A nanobody against the flavin reductase ActVB

The surface this nanobody covered on ActVB, a flavin reductase from actinomycetes, was a patchwork of helices, strands and loops. Small and hydrophobic side chains lay alongside a pair of aromatic rings, with arginines, a lysine and some acidic residues scattered around them. The structures and the effects on binding described here all came from computation, and none was measured.

Target sequence: MQRLQSETDLVPIFKEAMASLAASVTLATSLDEDGEPVGFAASTVISVSMDPPLLLVCQDKSARTHPIFSTCSEFAINLLNEEQRDLAVHFSTPGAKRFAETGFIAGRGGVPVHPDALARVHCGRERTIDAGDHTILLGRVREVDTCDGRPLIYQERGFHRIERVPKVTSDRTKSLRRQPGESVVG

Starting nanobody: DVQLVESGGGLVNPGGSLRLSCAASGRTFSKAYMGWFRQAPGKEREFVVAIDPQDTTIDAVSLEGRFTISRDNAKNTVYLQINSLRPEDTAVYYCASVYGYGPFGDHKESDFDYWGQGTLVTVSS

This is the structural model for those sequences.
């Protein structure tokens, strides 16, 4: 009996579970050693701390850009809005020129940012953490720009928009206890 | 388990068109991320096109839009339409699929879990 079968069973089930986890689509951007723009698409950005302000993003060790992000001093996180699906697809397209005629501009330190993104978060690289087949890139947040809009979401290997959960009209016979003195907001 | 069977390969003239089919067997075809790769003699297997469960497609820029993927969930089949065929398109074409979580981007052979046996396309010179 092969031990690989039990490990094989775990990974597919884990992938199925994680596909249910909805996440915002982001583009991580920086400059290479020659000052040329580089970037990768990620759905693994997490807010880590408010004091100091930290975030993380995970990068596949096999990615072409991995050496650059492992040693860069600065990077930006571009949180995409729901209208930027085609940009995300473009970043995912092998051979595509990710930064030519795609609307990126020079941000802090020359790092590319997208002016139409929902948020542009400029980070100094705080540290990296080896995590199996990925590297966790911890960023110290130094500048943030935002605009109004709704995020582009990735779930079940597809792109989605969010919809606000409708406000519940309470019936007195159904309420456990309505928020004393408070309203419910989704 | 998931099985993929390609068909439709053959000998074609330059400038011609060909449609490849990949019949999938197994559950949840409508949730599969489907792709096509090709391998020319002496070369590494390379990405051609992919289609997600919502029919969003991604194709390699080097192929200049000559390759179109589509899917028919009722038939559990994915198609590859190849137009304006050139001698350099001669290769074995592989259907591939993957389910569950995965990054969107950098389509590598290792990103796909299930593979067909391939179908040979030969473009005469």
């Amino acid at each position: 009996m092969q031990r690989l079968q039990s490990e094989t069973d775990l990974v597919p089930i884990f992938k199925e579970a994680m596909a249910s986890l909805a996440a915002s689509v982001t583009l991580a951007t920086s400059l290479d050693e020659d000052g040329e723009p580089v970037g990768f698409a990620a759905s693994t950005v997490i807010s880590v701390s408010m004091d100091p302000p930290l975030l993380l993003v995970c990068q596949d060790k096999s990615a072409r850009t991995h050496p650059i992000f492992s040693t860069c001093s600065e990077f930006a996180i571009n949180l995409l809005n729901e209208e930027q699906r085609d940009l995300a697809v473009h970043f995912s397209t092998p051979g595509a020129k990710r930064f030519a005629e795609t609307g990126f501009i020079a941000g802090r330190g020359g790092v590319p940012v997208h002016p139409d993104a929902l948020a542009r978060v400029h980070c100094g690289r705080e540290r990296t953490i080896d995590a199996g087949d990925h590297t966790i890139l911890l960023g110290r947040v130094r500048e943030v720009d935002t605009c109004d809009g709704r995020p582009l979401i990735y779930q079940e290997r597809g792109f989605h928009r969010i919809e606000r959960v409708p406000k519940v009209t309470s019936d007195r016979t159904k309420s456990l206890r309505r928020q004393p003195g408070e309203s419910v907001v989704g | 388990d998931v099985q993929l069977v390609e068909s439709g390969g053959g000998l074609v003239n330059p400038g011609g068109s060909l449609r490849l089919s990949c019949a999938a067997s197994g559950r949840t075809f409508s949730k599969a991320y489907m792709g096509w790769f090709r391998q020319a003699p002496g070369k590494e297997r390379e990405f051609v096109v992919a289609i997600d469960p919502q029919d969003t497609t991604i194709d390699a820029v080097s192929l200049e839009g000559r390759f179109t993927i589509s899917r028919d969930n009722a038939k559990n089949t994915v198609y590859l339409q190849i137009n304006s065929l050139r001698p350099e398109d001669t290769a074995v074409y592989y259907c591939a699929s993957v389910y569950g979580y995965g990054p969107f981007g950098d389509h590598k052979e290792s990103d796909f879990d299930y593979w067909g046996q391939g179908t040979l396309v030969t473009v005469s010179s």

Residues are numbered sequentially along each chain, without an antibody numbering scheme. Each mutant was built on the running best and compared with it.

The first mutant was Asp106→Trp, in the nanobody's CDR3, where the aspartate formed a salt bridge with the target's Arg98. The result was a predicted loss. The mutant could not be placed reliably on the target, so its contacts are unknown, but removing the negative charge that paired with the arginine is a likely cause.

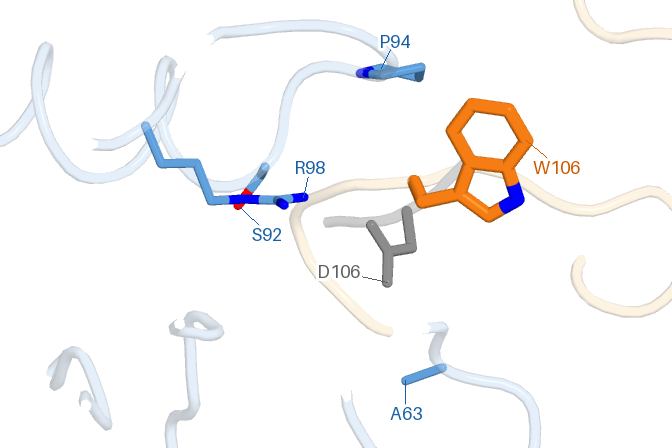
Asp106→Trp near the target's Ala63, Ser92, Pro94 and Arg98, with the old side chain in gray, the new one in orange and target residues in blue. Throughout, dashed lines are the polar contacts of just the one model drawn; the description keeps to bonds found in a majority of the models.

Phe104→Asn changed a CDR3 residue whose ring rested against the target's Val25, Ala41, Ala42, Tyr154 and Phe159, and whose backbone hydrogen-bonded to Ser92. This mutant ranked lower and had no dependable binding pose. A small polar amide is probably a poor substitute for a phenyl ring on such a hydrophobic patch.

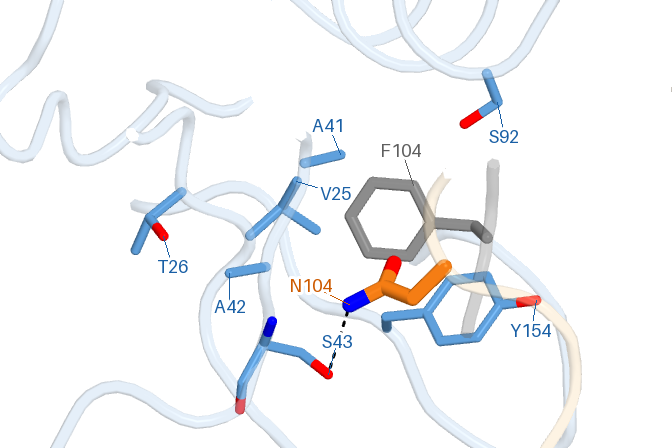
Phe104→Asn with the target's Val25, Ala41, Ala42, Ser92 and Tyr154.

Tyr99→Glu, also in CDR3, replaced a residue that only grazed the target's Lys15 and Arg157. It ranked lower, and the model could not settle on a complex. The tyrosine's faint contacts do not explain this, though the ring may have helped support the loop.

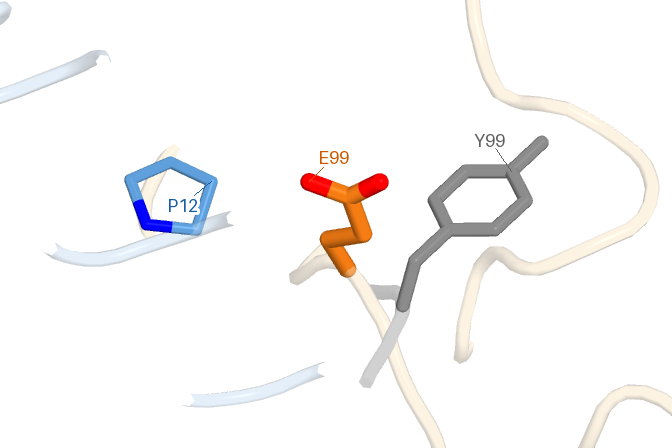
Tyr99→Glu beside the target's Pro12.

Next came Gln54→Met in CDR2, together with Gly102→Thr and Phe104→Gln in CDR3. Gln54 had brushed the target's Gly158 and Phe159, the backbone of Gly102 had hydrogen-bonded to Tyr154, and Phe104 had covered the hydrophobic patch. The predicted loss was large, and no trustworthy pose emerged. Another polar amide at position 104 is a natural suspect, but the three mutations cannot be separated.

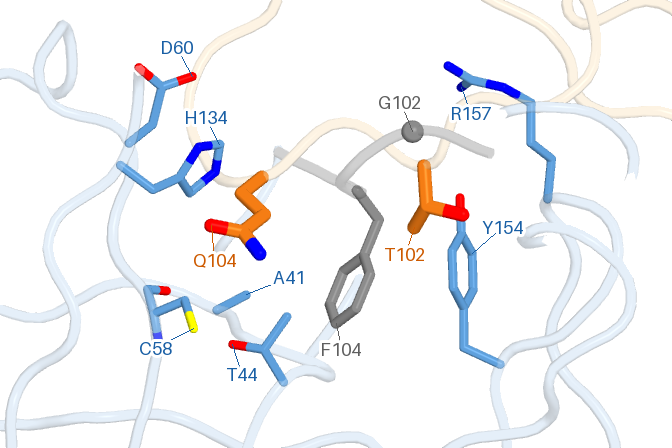
Phe104→Gln and Gly102→Thr, laid onto the earlier design's pose, near the target's Ala41, Thr44, Asp60, Tyr154 and Arg157.

Another mutant combined Phe104→Tyr, His107→Asn and Asp113→Gly, all in CDR3. Besides the ring on the patch, this altered a histidine lightly touching the target's Ser92 and Pro94, and an aspartate salt-bridged to Lys15. It ranked far lower, with its placement uncertain. Keeping an aromatic ring at 104 was not enough in this combination. The added hydroxyl, the missing charge or the change at 107 could each have contributed.

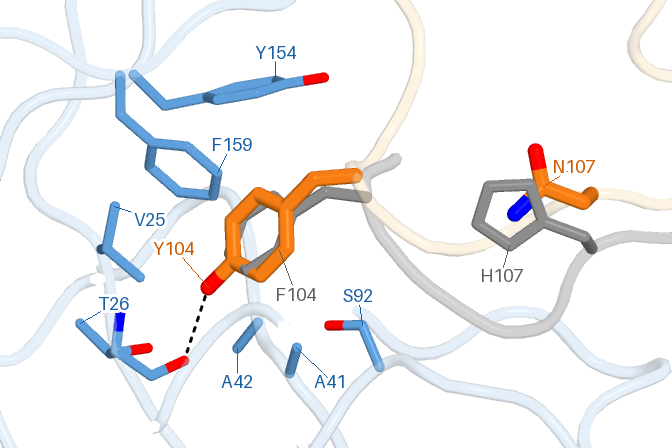
Phe104→Tyr and His107→Asn with the target's Val25, Ala41, Ser92, Tyr154 and Phe159.

Asp52→Trp changed a CDR2 residue at the edge of contact with the target's Arg157, Gly158 and Phe159. It gave a predicted gain and became the running best. The tryptophan lay against Val89, Arg157 and Phe159 and hydrogen-bonded to Tyr154, while the nanobody's Gln54 gained a hydrogen bond to the backbone of Phe159. In exchange, Ile58 left Val89 and Gly102 lost its bond to Tyr154. The broad indole ring probably covered nonpolar surface that the short aspartate could not reach.

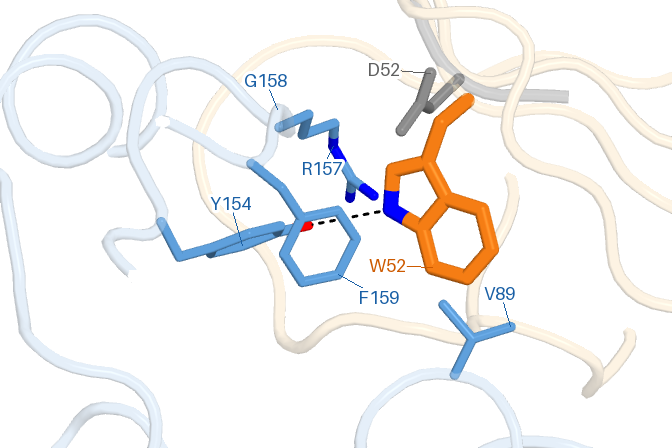
Asp52→Trp among the target's Val89, Tyr154, Arg157, Gly158 and Phe159.

Thr56→Ile followed, also in CDR2, where the threonine now leaned on the target's Val89. The mutant ranked higher and was carried forward. Isoleucine kept that contact and reached Arg85 and Phe159, and the nanobody's Ile58 settled against Thr93. Isoleucine is branched like threonine but longer and wholly nonpolar, which likely suited a spot bordered by valine and phenylalanine.

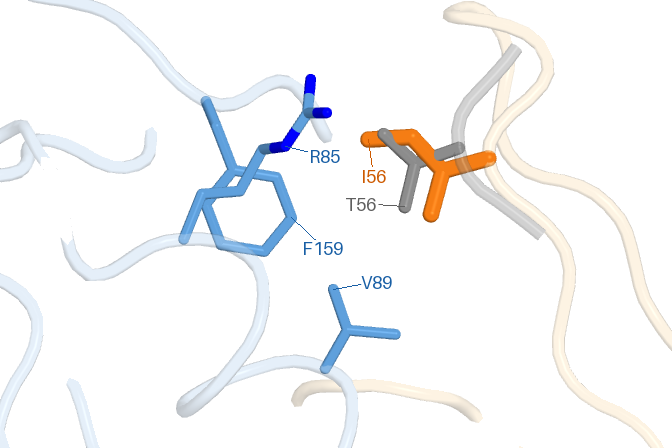
Thr56→Ile next to the target's Arg85, Val89 and Phe159.

In CDR3, Pro103→Phe replaced a proline that made only glancing contact with the target's Tyr154 and Arg157. This was a predicted gain, and the mutation stayed. The new ring sat against Val25, Ala41, Ala42, Ser43 and Tyr154, much of the patch that Phe104 had covered at the start. Elsewhere, the nanobody's Gln54 met Phe159, and Val98 and the backbone of Tyr101 engaged Arg157, although Trp52 lost its hydrogen bond to Tyr154. Better filling of the patch is the likely reason, perhaps helped by freeing the backbone from proline's constraint.

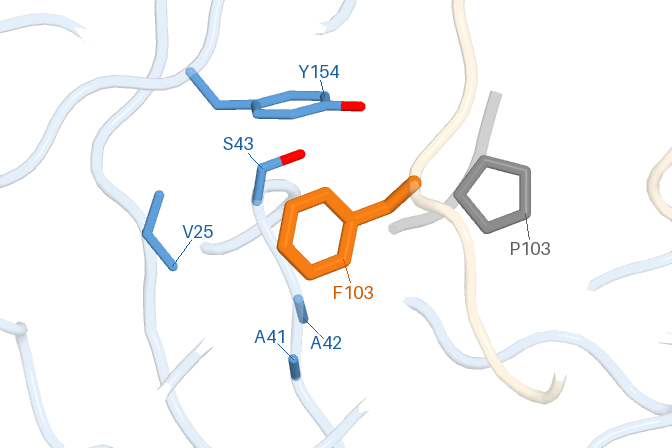
Pro103→Phe with the target's Val25, Ala41, Ala42, Ser43 and Tyr154.

Tyr33→His in CDR1 was then tried with Gly100→Ala and Gly102→Thr in CDR3. Tyr33 had rested on the target's Arg157, and the two glycines had made backbone hydrogen bonds, to Arg157 and Tyr154 respectively. The combination ranked higher, and all three mutations joined the running best. His33 and Ala100 preserved the old contacts, while Thr102 only skimmed Ser43, Thr44 and Tyr154. Trp52 reached the target's Ser92, and the backbone of Phe103 bonded to Ser43. On the other hand, Gln54, Ile56 and Val98 gave up some packing, and the nanobody's Arg27 came close to the like-charged Arg157.

These contacts offer no clear explanation. Replacing glycines may have stiffened CDR3 in a useful shape, but no single mutation can be credited. Thr102, seen earlier in a much lower-ranked mutant, was evidently acceptable in this setting.

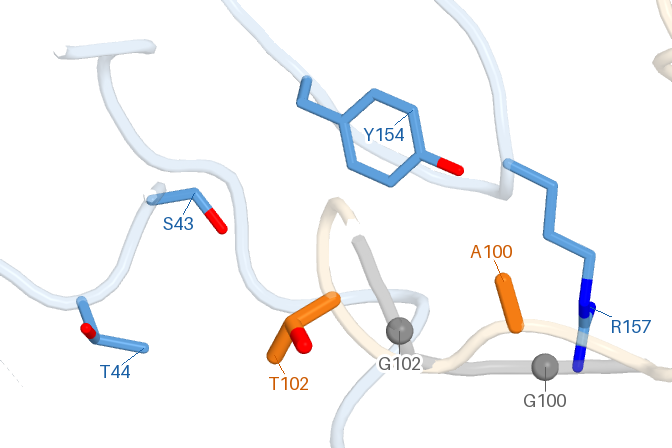
Gly100→Ala and Gly102→Thr, with the old binder laid onto the new pose, near the target's Ser43, Thr44, Tyr154 and Arg157.

The next mutant carried Ile56→Glu, Phe103→Val and Gly105→Thr. Ile56 had been touching the target's Val89 and Phe159. Phe103 now lay on Ala41, Ala88, Tyr154 and Phe159, and CDR3's Gly105 hovered near Phe91, Ser92, Thr93 and Arg98. A large predicted loss followed. Glu56 formed a salt bridge with Arg85, but it also approached the negative Asp86 and gave up the hydrophobic contacts. Val103 stayed on the patch, and Thr105 made little contact. The nanobody's Val61 lost a backbone hydrogen bond to Pro94, and Trp52 and Asp106 lost some packing. The charge at 56 and the smaller side chain at 103 are both plausible causes.

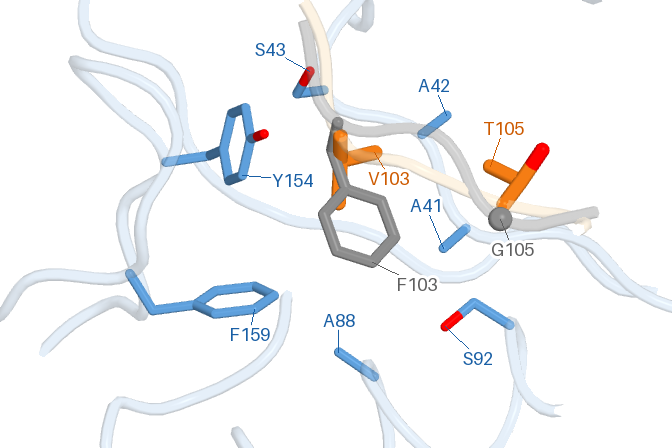
Phe103→Val and Gly105→Thr with the target's Ala41, Ser43, Ala88, Ser92, Tyr154 and Phe159.

Gln54→Asp, Tyr101→Phe and Asp106→Gly were made together. Gln54 had touched the target's Gly158 and bonded to the backbone of Phe159, and Tyr101 had rested on Lys15 and Met18. Asp106 had by now added contact with Ala63 and hydrogen bonds with Arg64 to its Arg98 salt bridge. The mutant ranked far lower and yielded no credible pose. Losing Asp106 would fit the earlier tryptophan result, though the other mutations may share the blame.

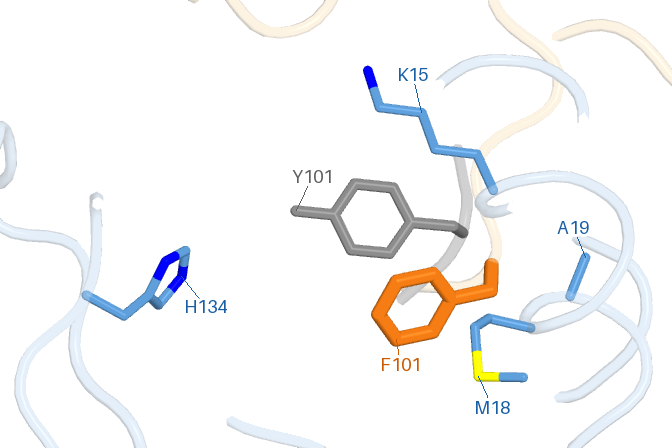
Tyr101→Phe near the target's Lys15, Met18, Ala19 and His134.

Asp106→Pro changed only that aspartate, with its links to the target's Ala63, Arg64 and Arg98. The predicted loss was large. Proline made no lasting contact with the target, Trp52 came away from Phe159, and Val61 lost its hold on Pro94 and Ala96. Some extra packing by Tyr101 and Phe103 did not compensate. Tryptophan, glycine and proline differ greatly in shape but all lack a carboxylate, which suggests that the charge mattered here. Proline may also have distorted the loop.

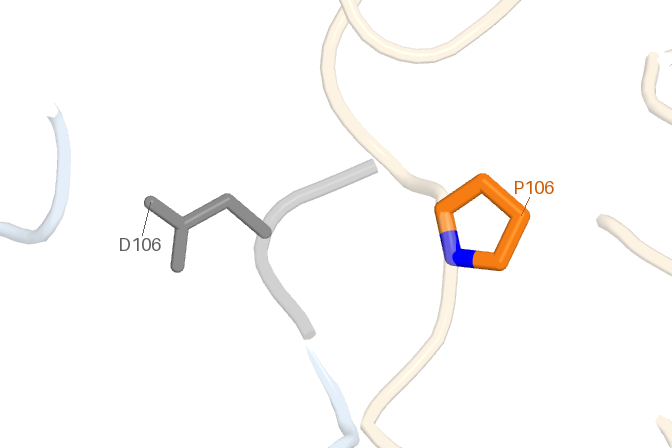
Asp106→Pro, with the old binder laid onto the new pose and no target residue close enough to draw.

Tyr99→Asn, Tyr101→Leu and Phe103→Leu replaced three aromatic residues in CDR3. Tyr99 had been just within reach of the target's Glu16 and Arg157, Tyr101 on Lys15 and Met18, and Phe103 on the hydrophobic patch. This mutant ranked lower. The backbone of Asn99 bonded to Lys15, and Leu101 shifted to Met18 and Ala19. Leu103 kept Ala41, Tyr154 and Phe159 but lost Ala88 and the bond to Ser43. Asp106 gained a salt bridge with Arg64, while Val61 again lost its bond to Pro94. Leucines may have fitted these surfaces less well than flat rings, although no mutation was isolated.

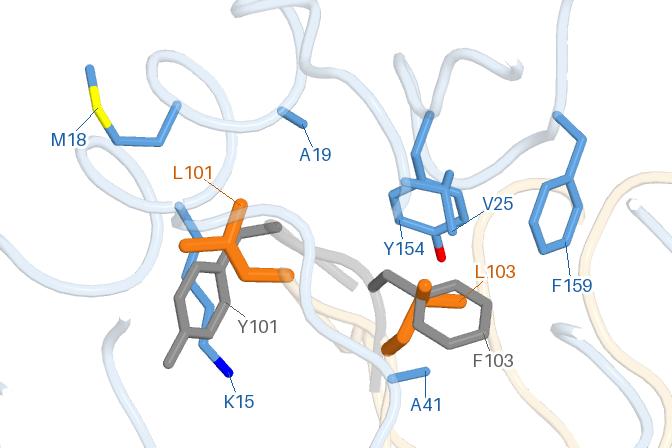
Phe103→Leu and Tyr101→Leu with the target's Lys15, Met18, Ala19, Ala41, Tyr154 and Phe159.

Ser110→Thr added a methyl group to a CDR3 residue that scarcely met the target's Ser62. The ranking was essentially unchanged, and the running best kept its serine. Threonine made the same marginal contact, so the methyl apparently had little to interact with.

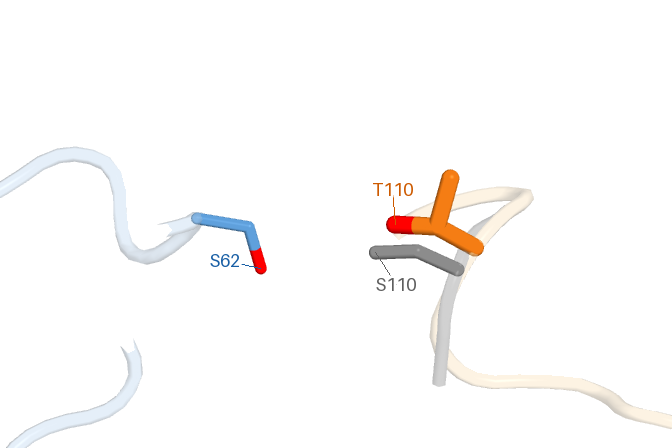
Ser110→Thr beside the target's Ser62.

Gly105→Thr was also tried alone, at the glycine lying loosely beside the target's Phe91, Ser92, Thr93 and Arg98. It ranked about level and was not adopted. Thr105 met Ala41, but His33 slipped off Arg157 and Asp106 off Ala63, perhaps an even trade. This suggests that the large predicted loss of the earlier mutant containing Thr105 came mainly from Ile56→Glu, Phe103→Val or both.

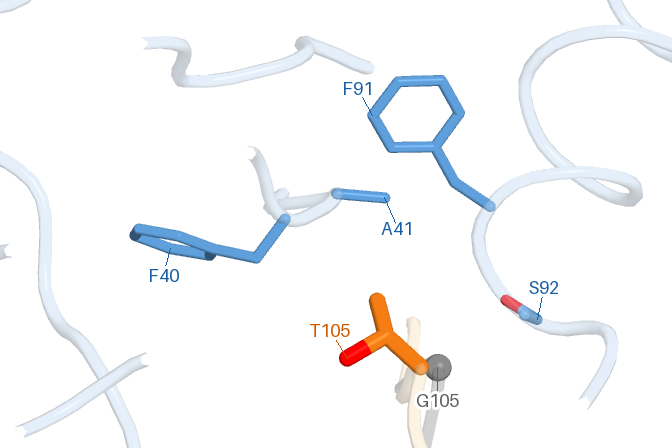
Gly105→Thr with the target's Phe40, Ala41, Phe91 and Ser92.

The best design overall carried Tyr33→His, Asp52→Trp, Thr56→Ile, Gly100→Ala, Gly102→Thr and Pro103→Phe. It ranked far higher than the starting nanobody, and its interface was predicted with confidence.

Final nanobody: DVQLVESGGGLVNPGGSLRLSCAASGRTFSKAHMGWFRQAPGKEREFVVAIWPQDITIDAVSLEGRFTISRDNAKNTVYLQINSLRPEDTAVYYCASVYAYTFFGDHKESDFDYWGQGTLVTVSS

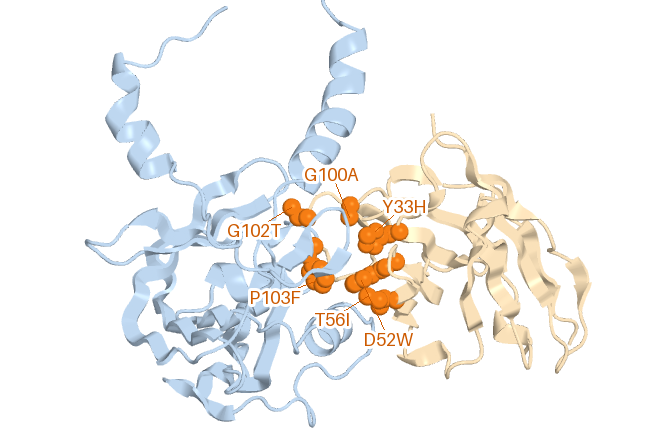
The final complex, with the target in pale blue, the binder in pale orange and the side chains that differ from the start as orange spheres.

On this target, the predictions favored hydrophobic coverage from two loops. In CDR3, that meant a phenylalanine at 103 over the target's Ala41, Ala88, Tyr154 and Phe159. In CDR2, it meant a large aromatic at 52 against Ser92 and Phe159, and a branched nonpolar side chain at 56 against Val89 and Phe159. Among the polar contacts, the best supported was an aspartate at 106 facing Arg98 and Arg64. The final model also placed the nanobody's Tyr101 on Lys15 and Met18, Asp113 against Lys15, Arg27 against Glu16, and the framework's Phe47 and Val61 on the Pro94 loop, though none of these was tested alone.

The predictions argued against removing the carboxylate at 106 or putting glutamate at 99. They also disfavored replacing Phe104 with a polar residue, although that was tested only while it still occupied the patch. Mutants with a smaller side chain at 103 or a charge at 56 ranked lower even when they gained a salt bridge, but always carried other mutations too. Threonine at 105 or 110 made no appreciable predicted difference.